# A nanobody interface with a bacterial mRNA interferase

## The starting design

The starting design was a 118-residue nanobody (VHH) modelled against an mRNA interferase from a Gammaproteobacteria bacterium.

Target sequence: MVENAISQQLDYGGIYLVRFDPAKGAEVGKQRPAIVLQSSSMLKAGVPTVLVCPLTSQMRPELEIIRVEIPSRDSLAQCSYAMVEHIRSISVRRITHRKLAQISQTEHSQLRDKVLIVMGFDV

Starting nanobody: QVKLEESGGGLVQAGGSLRLSCAASGSIRDIEWMGWFRQAPGKEREFVADIILDDGGQYYADSVKGRFTIYRDNYKNTVYLQMNSLKPEDTAVYYCNAYNRRTMELYWGQGTQVTVSS

Backbone model:
Amino acid sequence: MVENAISQQLDYGGIYLVRFDPAKGAEVGKQRPAIVLQSSSMLKAGVPTVLVCPLTSQMRPELEIIRVEIPSRDSLAQCSYAMVEHIRSISVRRITHRKLAQISQTEHSQLRDKVLIVMGFDV
Amino acid sequence: QVKLEESGGGLVQAGGSLRLSCAASGSIRDIEWMGWFRQAPGKEREFVADIILDDGGQYYADSVKGRFTIYRDNYKNTVYLQMNSLKPEDTAVYYCNAYNRRTMELYWGQGTQVTVSS
């Protein structure tokens, strides 16, 4: 029930802070921006886990073929790169409620193409 | 880097009130919002309320709407959570957080215990 309410407030292609480690001591541990890639129909139906694609601020030229550049916008202050090979399912409880930014339709198309490459499809 | 210090927790009877405070220090210029999460024993941390420091826009979890009020000081370095009509279900450790837009990090305080007795 709580997970359903969290899922229903998320936007497909929205960028949110996601907690990937357990919190300890004075800091909440490691967190990073990530793109929600769970379909809108599943989000609205309510799901306990969602697929996310984490972002990095590090540009690694050798990985450019499987990276999607997300220029800074809104609450995402740094140019970031989507790490398509690190897409994973996470609990919706690890996702903060505030949306930082939204991917564009062009960026969505690039993500689709990179996912196909990472999964071994010719594109 | 942002440091957050909470205060104002304690023991209160049901129906009572408490005011939590959270003071931010360090790289506070880039803080976009500050707010509160809480964690009851055996439960996961849950959102309570937050406020956008520049425009004062407030957001509340449904469970606290109408009972809790978040607000900020004029210099945008301290936020308060006024908690009225407290219920035993509000018993939790309350954590302050802050989002720094420049670092793209969410910073957390150490937490303050709120206990609501019947």
């Amino acid at each position: 029930m709580v997970e359903n309410a969290i899922s229903q407030q998320l936007d497909y292609g929205g960028i949110y802070l996601v907690r990937f480690d357990p919190a300890k001591g004075a800091e909440v541990g490691k967190q990073r921006p990530a793109i929600v890639l769970q379909s809108s129909s599943m989000l609205k139906a309510g799901v306990p886990t969602v697929l996310v694609c984490p972002l990095t601020s590090q540009m690694r030229p050798e990985l450019e073929i499987i990276r999607v550049e997300i220029p800074s916008r809104d609450s995402l202050a740094q140019c970031s790169y989507a790490m398509v090979e690190h897409i994973r399912s996470i609990s919706v409880r690890r996702i903060t409620h505030r949306k930082l930014a939204q991917i564009s339709q062009t960026e969505h198309s690039q993500l689709r193409d990179k996912v196909l490459i990472v999964m071994g499809f010719d594109v | 880097q942002v440091k957050l210090e909470e205060s104002g927790g304690g023991l209160v009877q049901a129906g009572g009130s408490l005011r939590l405070s959270c003071a931010a220090s360090g790289s506070i210029r880039d803080i976009e919002w500050m707010g509160w999460f809480r964690q009851a024993p055996g439960k996961e941390r849950e959102f309570v309320a937050d406020i956008i420091l520049d425009d004062g826009g407030q957001y509340y979890a449904d469970s606290v709407k109408g009972r809790f009020t978040i607000y900020r000081d004029n210099y945008k370095n301290t936020v308060y959570l006024q908690m009225n009509s407290l219920k035993p279900e509000d018993t939790a450790v309350y954590y302050c957080n802050a989002y720094n837009r420049r670092t793209m990090e969410l910073y957390w305080g150490q937490g303050t215990q709120v206990t609501v007795s019947s």

Residues are numbered sequentially along each chain, not by an antibody convention. All structures and outcomes were computed by structure prediction, and none was measured.

In CDR3, Y99 lay against target L17 and L100, R101 and R102 hydrogen-bonded to target D74 and Q78, and M104 rested on target P33 and L76 to Q78. Target R98 was surrounded by W33 of CDR1 and by D50 and I52 of CDR2, with D50 forming a salt bridge. Framework E44 paired with target R93. Each variant was built on the best design so far and compared with it.

## CDR3 and the surface around target R98

Consider R101->P + R102->N + E105->D, which was predicted to worsen binding. R101 had bonded to the target's D74 backbone and R102, through its own backbone, to target Q78, while E105 only grazed the target. The variant could not be placed reliably. Proline may have distorted the loop, but the three effects were inseparable.

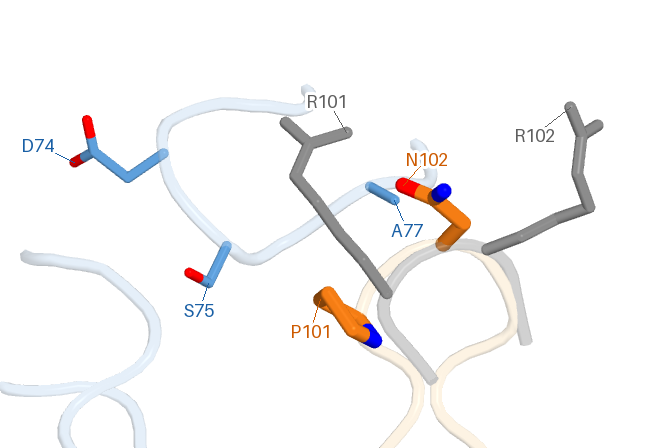
R101->P and R102->N near target D74, S75 and A77, with old side chains gray, new ones orange and target residues blue. Dashes in these pictures mark polar contacts in a single prediction; the text goes by what most predictions agree on, which may be fewer bonds.

The I52->R variant was predicted to bind more strongly and became the best design so far. Arginine kept the contact with target R98 while bringing like charges together, and binder L106 gained contact with target Q31. Neighbouring D50 may have offset the repulsion, although the contacts did not clearly explain the gain.

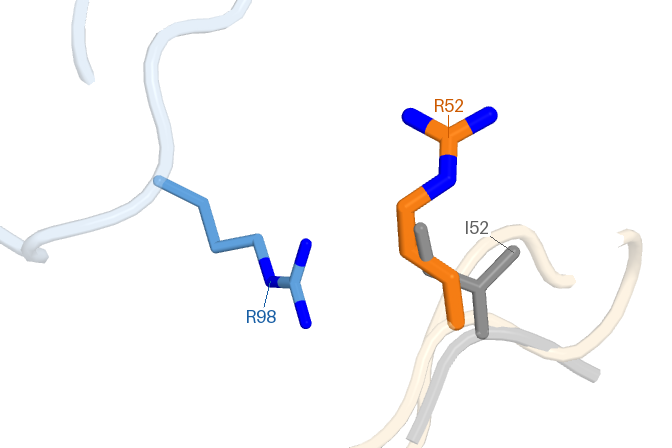
I52->R beside target R98.

The computed outcome for R52->N + R102->K + M104->W was a large loss. The variant altered both the CDR2 contact with target R98 and the CDR3 residues facing target L76 and Q78. No dependable binding mode emerged, leaving the cause unassigned.

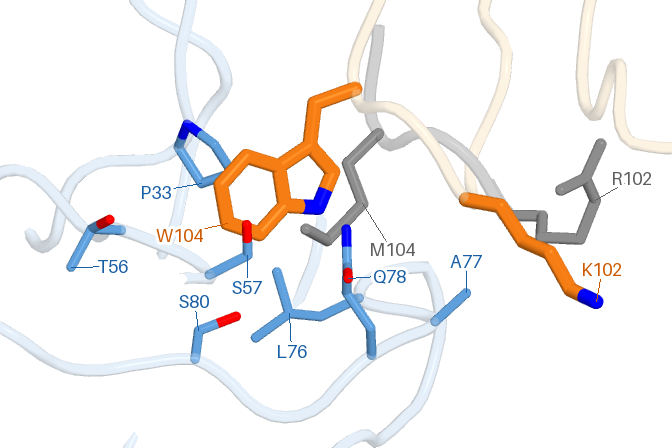
M104->W and R102->K with target P33, T56, S57, L76, A77, Q78 and S80.

With M104->W alone, predicted binding was diminished. Methionine had touched target L76 and Q78, and the larger indole also reached P33, L55, T56, S57 and S80. However, binder W33 lost target L100 and binder W108 lost target V28, suggesting that the ring was accommodated at a cost elsewhere.

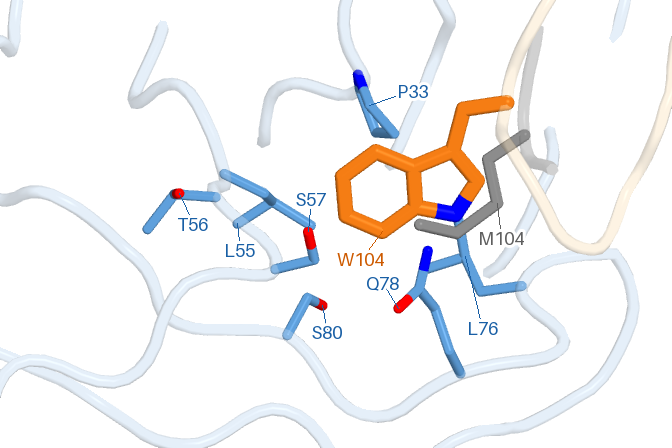
M104->W among target P33, L55, T56, S57, L76, Q78 and S80.

The W33->Y + D50->S + Y59->W variant's predicted engagement faded sharply, and its position became uncertain. W33 had covered target R98 and L100, D50 had bonded to target H97 and R98, and Y59 had met target Q9 and H97. Losing the carboxylate beside target R98 was one plausible cause.

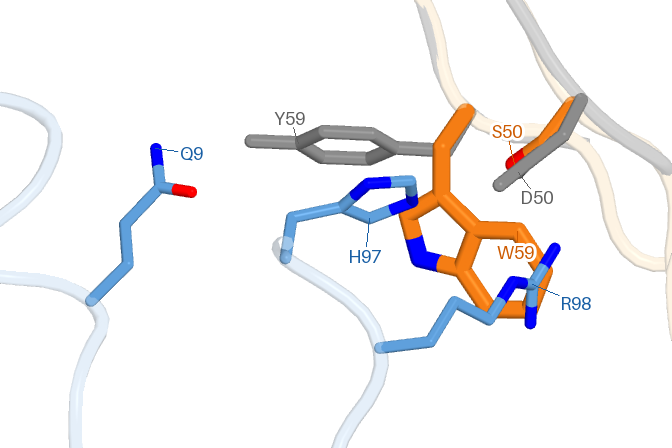
Y59->W and D50->S laid onto the earlier design's pose, with target Q9, H97 and R98.

## CDR1 and the CDR3 side chains

The E32->N + W33->I + M104->W variant's predicted affinity rose, making it the best design so far. N32 kept the hydrogen bond to target S75, while the smaller I33 touched target R98 but no longer L100. W104 lay against target R32, P33, L55 to S57 and S80, and its backbone bonded to target Q31. The nanobody shifted, with F47, D50 and Y59 giving up contacts with target H97. Since W104 alone had been unfavorable, the CDR1 substitutions probably allowed an orientation that suited it.

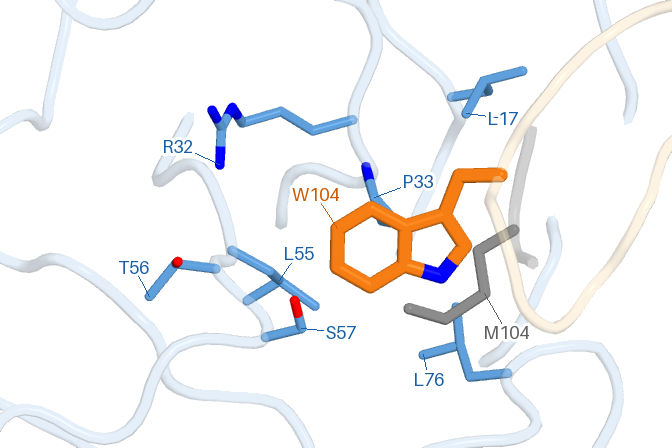
M104->W with target L17, R32, P33, L55, T56, S57 and L76.

The substitution R102->K was predicted to weaken binding. Lysine preserved the charge and the backbone bond to target Q78 but lost contact with target A77, and binder Y59 lost its bond to target Q9. Arginine's broader end group apparently offered something beyond charge.

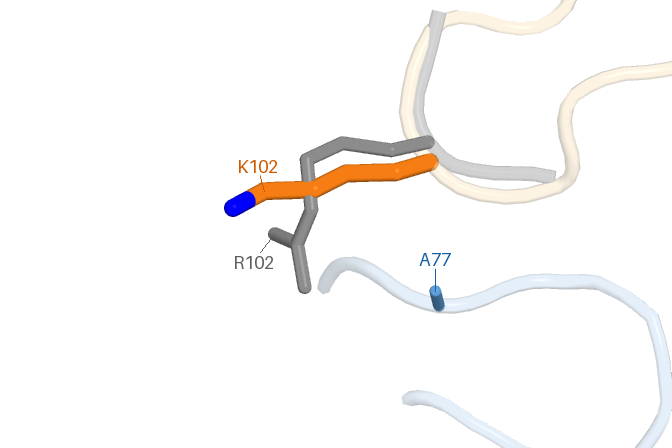
R102->K beside target A77.

The Y99->W variant was expected to bind far less strongly. Tryptophan retained target L17, L100 and the bond to the S75 backbone, but no longer rested against S75. Binder W104 exchanged target R32 for L76, and L106 lost its packing with target Q31. The bulkier ring may have displaced the loop, though these modest changes hardly explained so large a penalty.

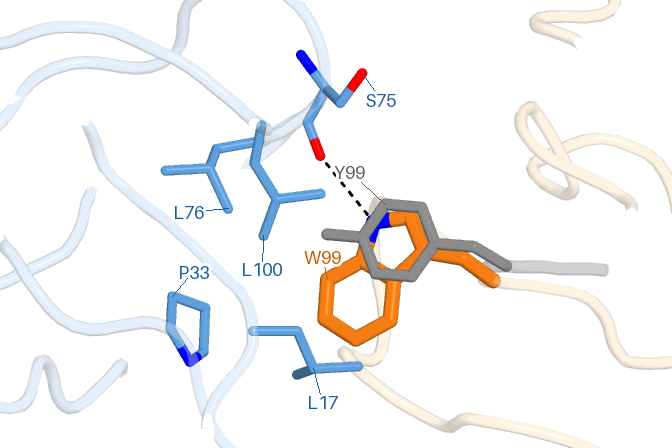
Y99->W among target L17, P33, S75, L76 and L100.

## The loops facing target D74 to Q78

For D30->G + G57->K + R101->G, the computed outcome was a gain, and the variant became the best design so far. Position 30 had no stable contact in either form. K57 replaced glycine's backbone bond to target R98 with a salt bridge to target D74. G101 gave up arginine's contacts with target D74, S75 and A77, and bonded through its backbone to target Q78. Binder R52 and Y59 now also bonded to target D74, while N32 left target S75 and I33 left target R98. Removing R101 may have opened the acidic D74 to CDR2, but no substitution was isolated.

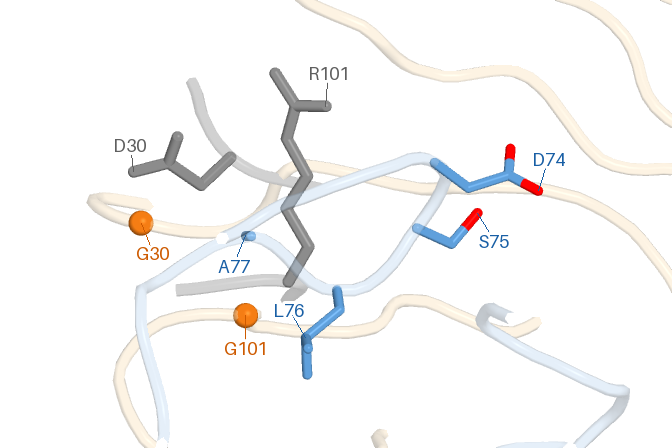
R101->G and D30->G with target D74, S75, L76 and A77.

With N32->Q + I33->L + G101->N, predicted binding was essentially preserved, and the substitutions were not carried forward. Position 32 remained marginal, and L33 only brushed target S75, where isoleucine had rested. N101 kept the backbone bond to target Q78 and added contact with A77. These positions seemed tolerant, unless small effects cancelled.

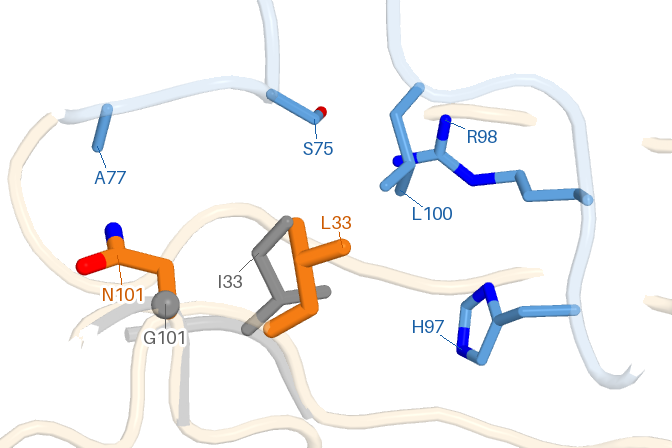
I33->L and G101->N with target S75, A77, H97, R98 and L100.

## CDR2 and the patch around target L17

The R52->F + N97->E + Y99->P variant's modelled engagement fell steeply, with no trustworthy placement. R52 had paired with target D74, binder N97 had bonded to target H97, and Y99 had covered target L17 and L100. Phenylalanine could not form the salt bridge, and proline lacked tyrosine's reach, so several losses may have combined.

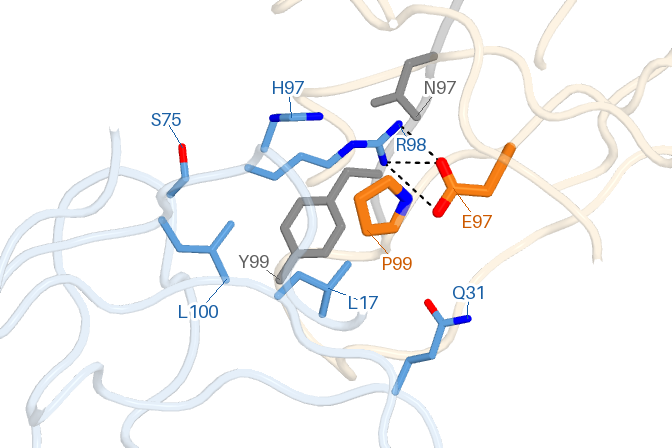
Y99->P and N97->E with target L17, Q31, S75, H97, R98 and L100.

The Y59->R + G101->E + L106->D variant's predicted affinity sank far below that of the best design so far, and its orientation was unresolved. Y59 had bonded to target D74 and S75, G101 to target Q78, and L106 had nestled among target L17, Q31, T96 and H97. Burying aspartate there would probably be costly, though all three new charges were suspect.

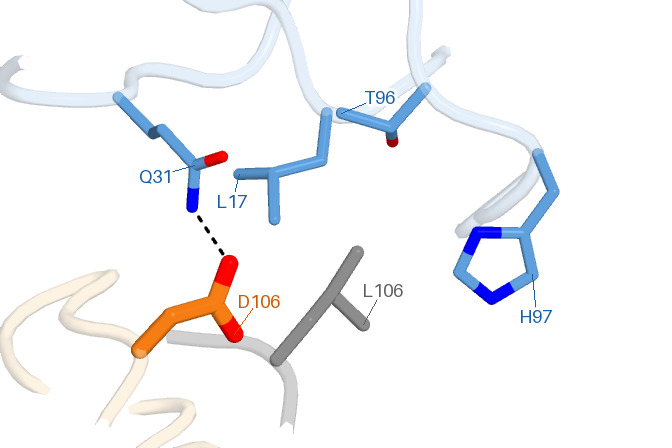
L106->D among target L17, Q31, T96 and H97.

Consider D50->N + Y59->K + Y99->M, which was predicted to worsen binding severely. It removed the charge paired with target R98, the ring lying against target D74 and R98, and the ring covering target L17 and L100. No reliable complex remained to show which mattered most.

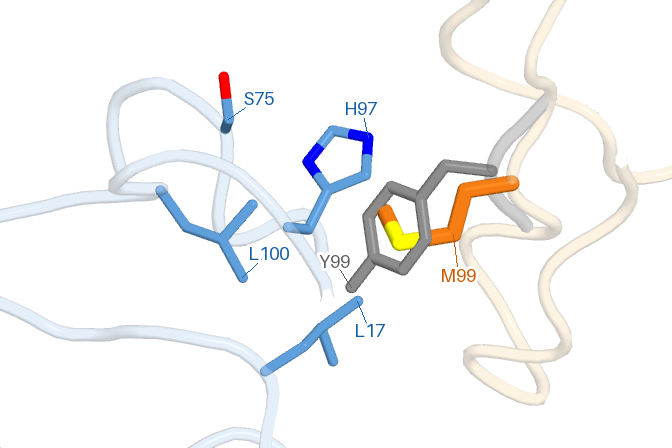
Y99->M laid onto the earlier design's pose, with target L17, S75, H97 and L100.

The N32->D + D50->N + R52->F variant was expected to bind much less strongly and had no well-defined placement. N32 had merely grazed target A77, whereas D50 and R52 had formed salt bridges with target R98 and D74. The loss of these charge pairs was the likelier explanation.

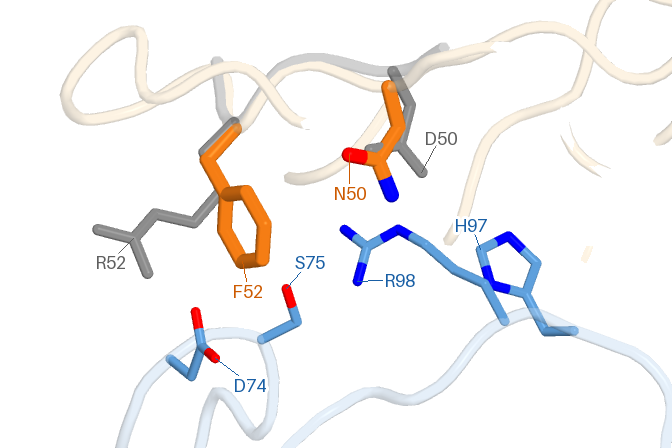
R52->F and D50->N laid onto the earlier design's pose, with target D74, S75, H97 and R98.

The computed outcome for Y59->F + Y99->R + R102->T was a large loss. F59 kept target R98 but, lacking the hydroxyl, lost the bonds to target D74 and S75. R99 bonded to the target's S75 backbone but abandoned L17 and L100, and T102 lost the backbone bond to target Q78. The R52 salt bridge and the G101 bond also disappeared, suggesting that these contacts supported one another.

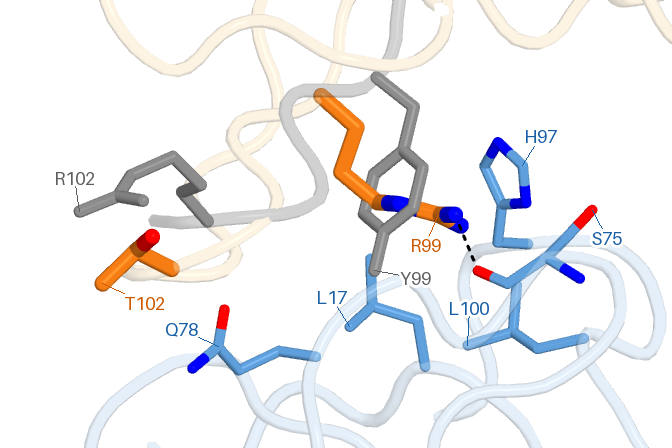
Y99->R and R102->T with target L17, S75, Q78, H97 and L100.

## The assembled interface

The best design overall carried D30->G + E32->N + W33->I + I52->R + G57->K + R101->G + M104->W. It was predicted to bind far better than the starting design, with a confidently modelled interface.

Final nanobody: QVKLEESGGGLVQAGGSLRLSCAASGSIRGINIMGWFRQAPGKEREFVADIRLDDGKQYYADSVKGRFTIYRDNYKNTVYLQMNSLKPEDTAVYYCNAYNGRTWELYWGQGTQVTVSS

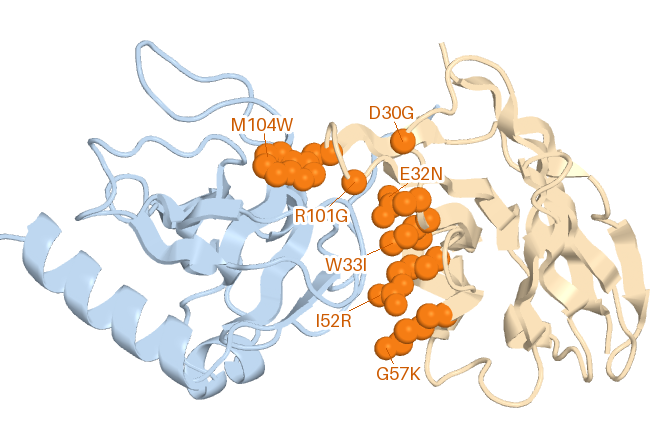
The final complex, with the target pale blue, the binder pale orange and side chains that differ from the start as orange spheres.

The predictions favored complementary charges in CDR2: acidic D50 facing target R98, and basic R52 and K57 facing target D74, with the Y59 hydroxyl bonding to target D74 and S75. Much of this evidence came from combined substitutions. The framework added E44 against target R93, and F37, Q39 and R45 along target N4 to S7.

In CDR3, they favored tyrosine at 99 over target L17 and L100, leucine at 106 beside target L17 and H97, and backbone bonds from 101 and 102 to target Q78. Tryptophan at 104 suited the surface around target P33, but was favorable only alongside the CDR1 substitutions. Positions 32, 33 and 101 then tolerated modest variation.

The predictions argued most directly against enlarging Y99 to tryptophan or exchanging R102 for lysine. Less directly, they disfavored removing the charges at 50 and 52, replacing Y59, and putting proline or charged side chains against the target's hydrophobic L17 and L100 patch.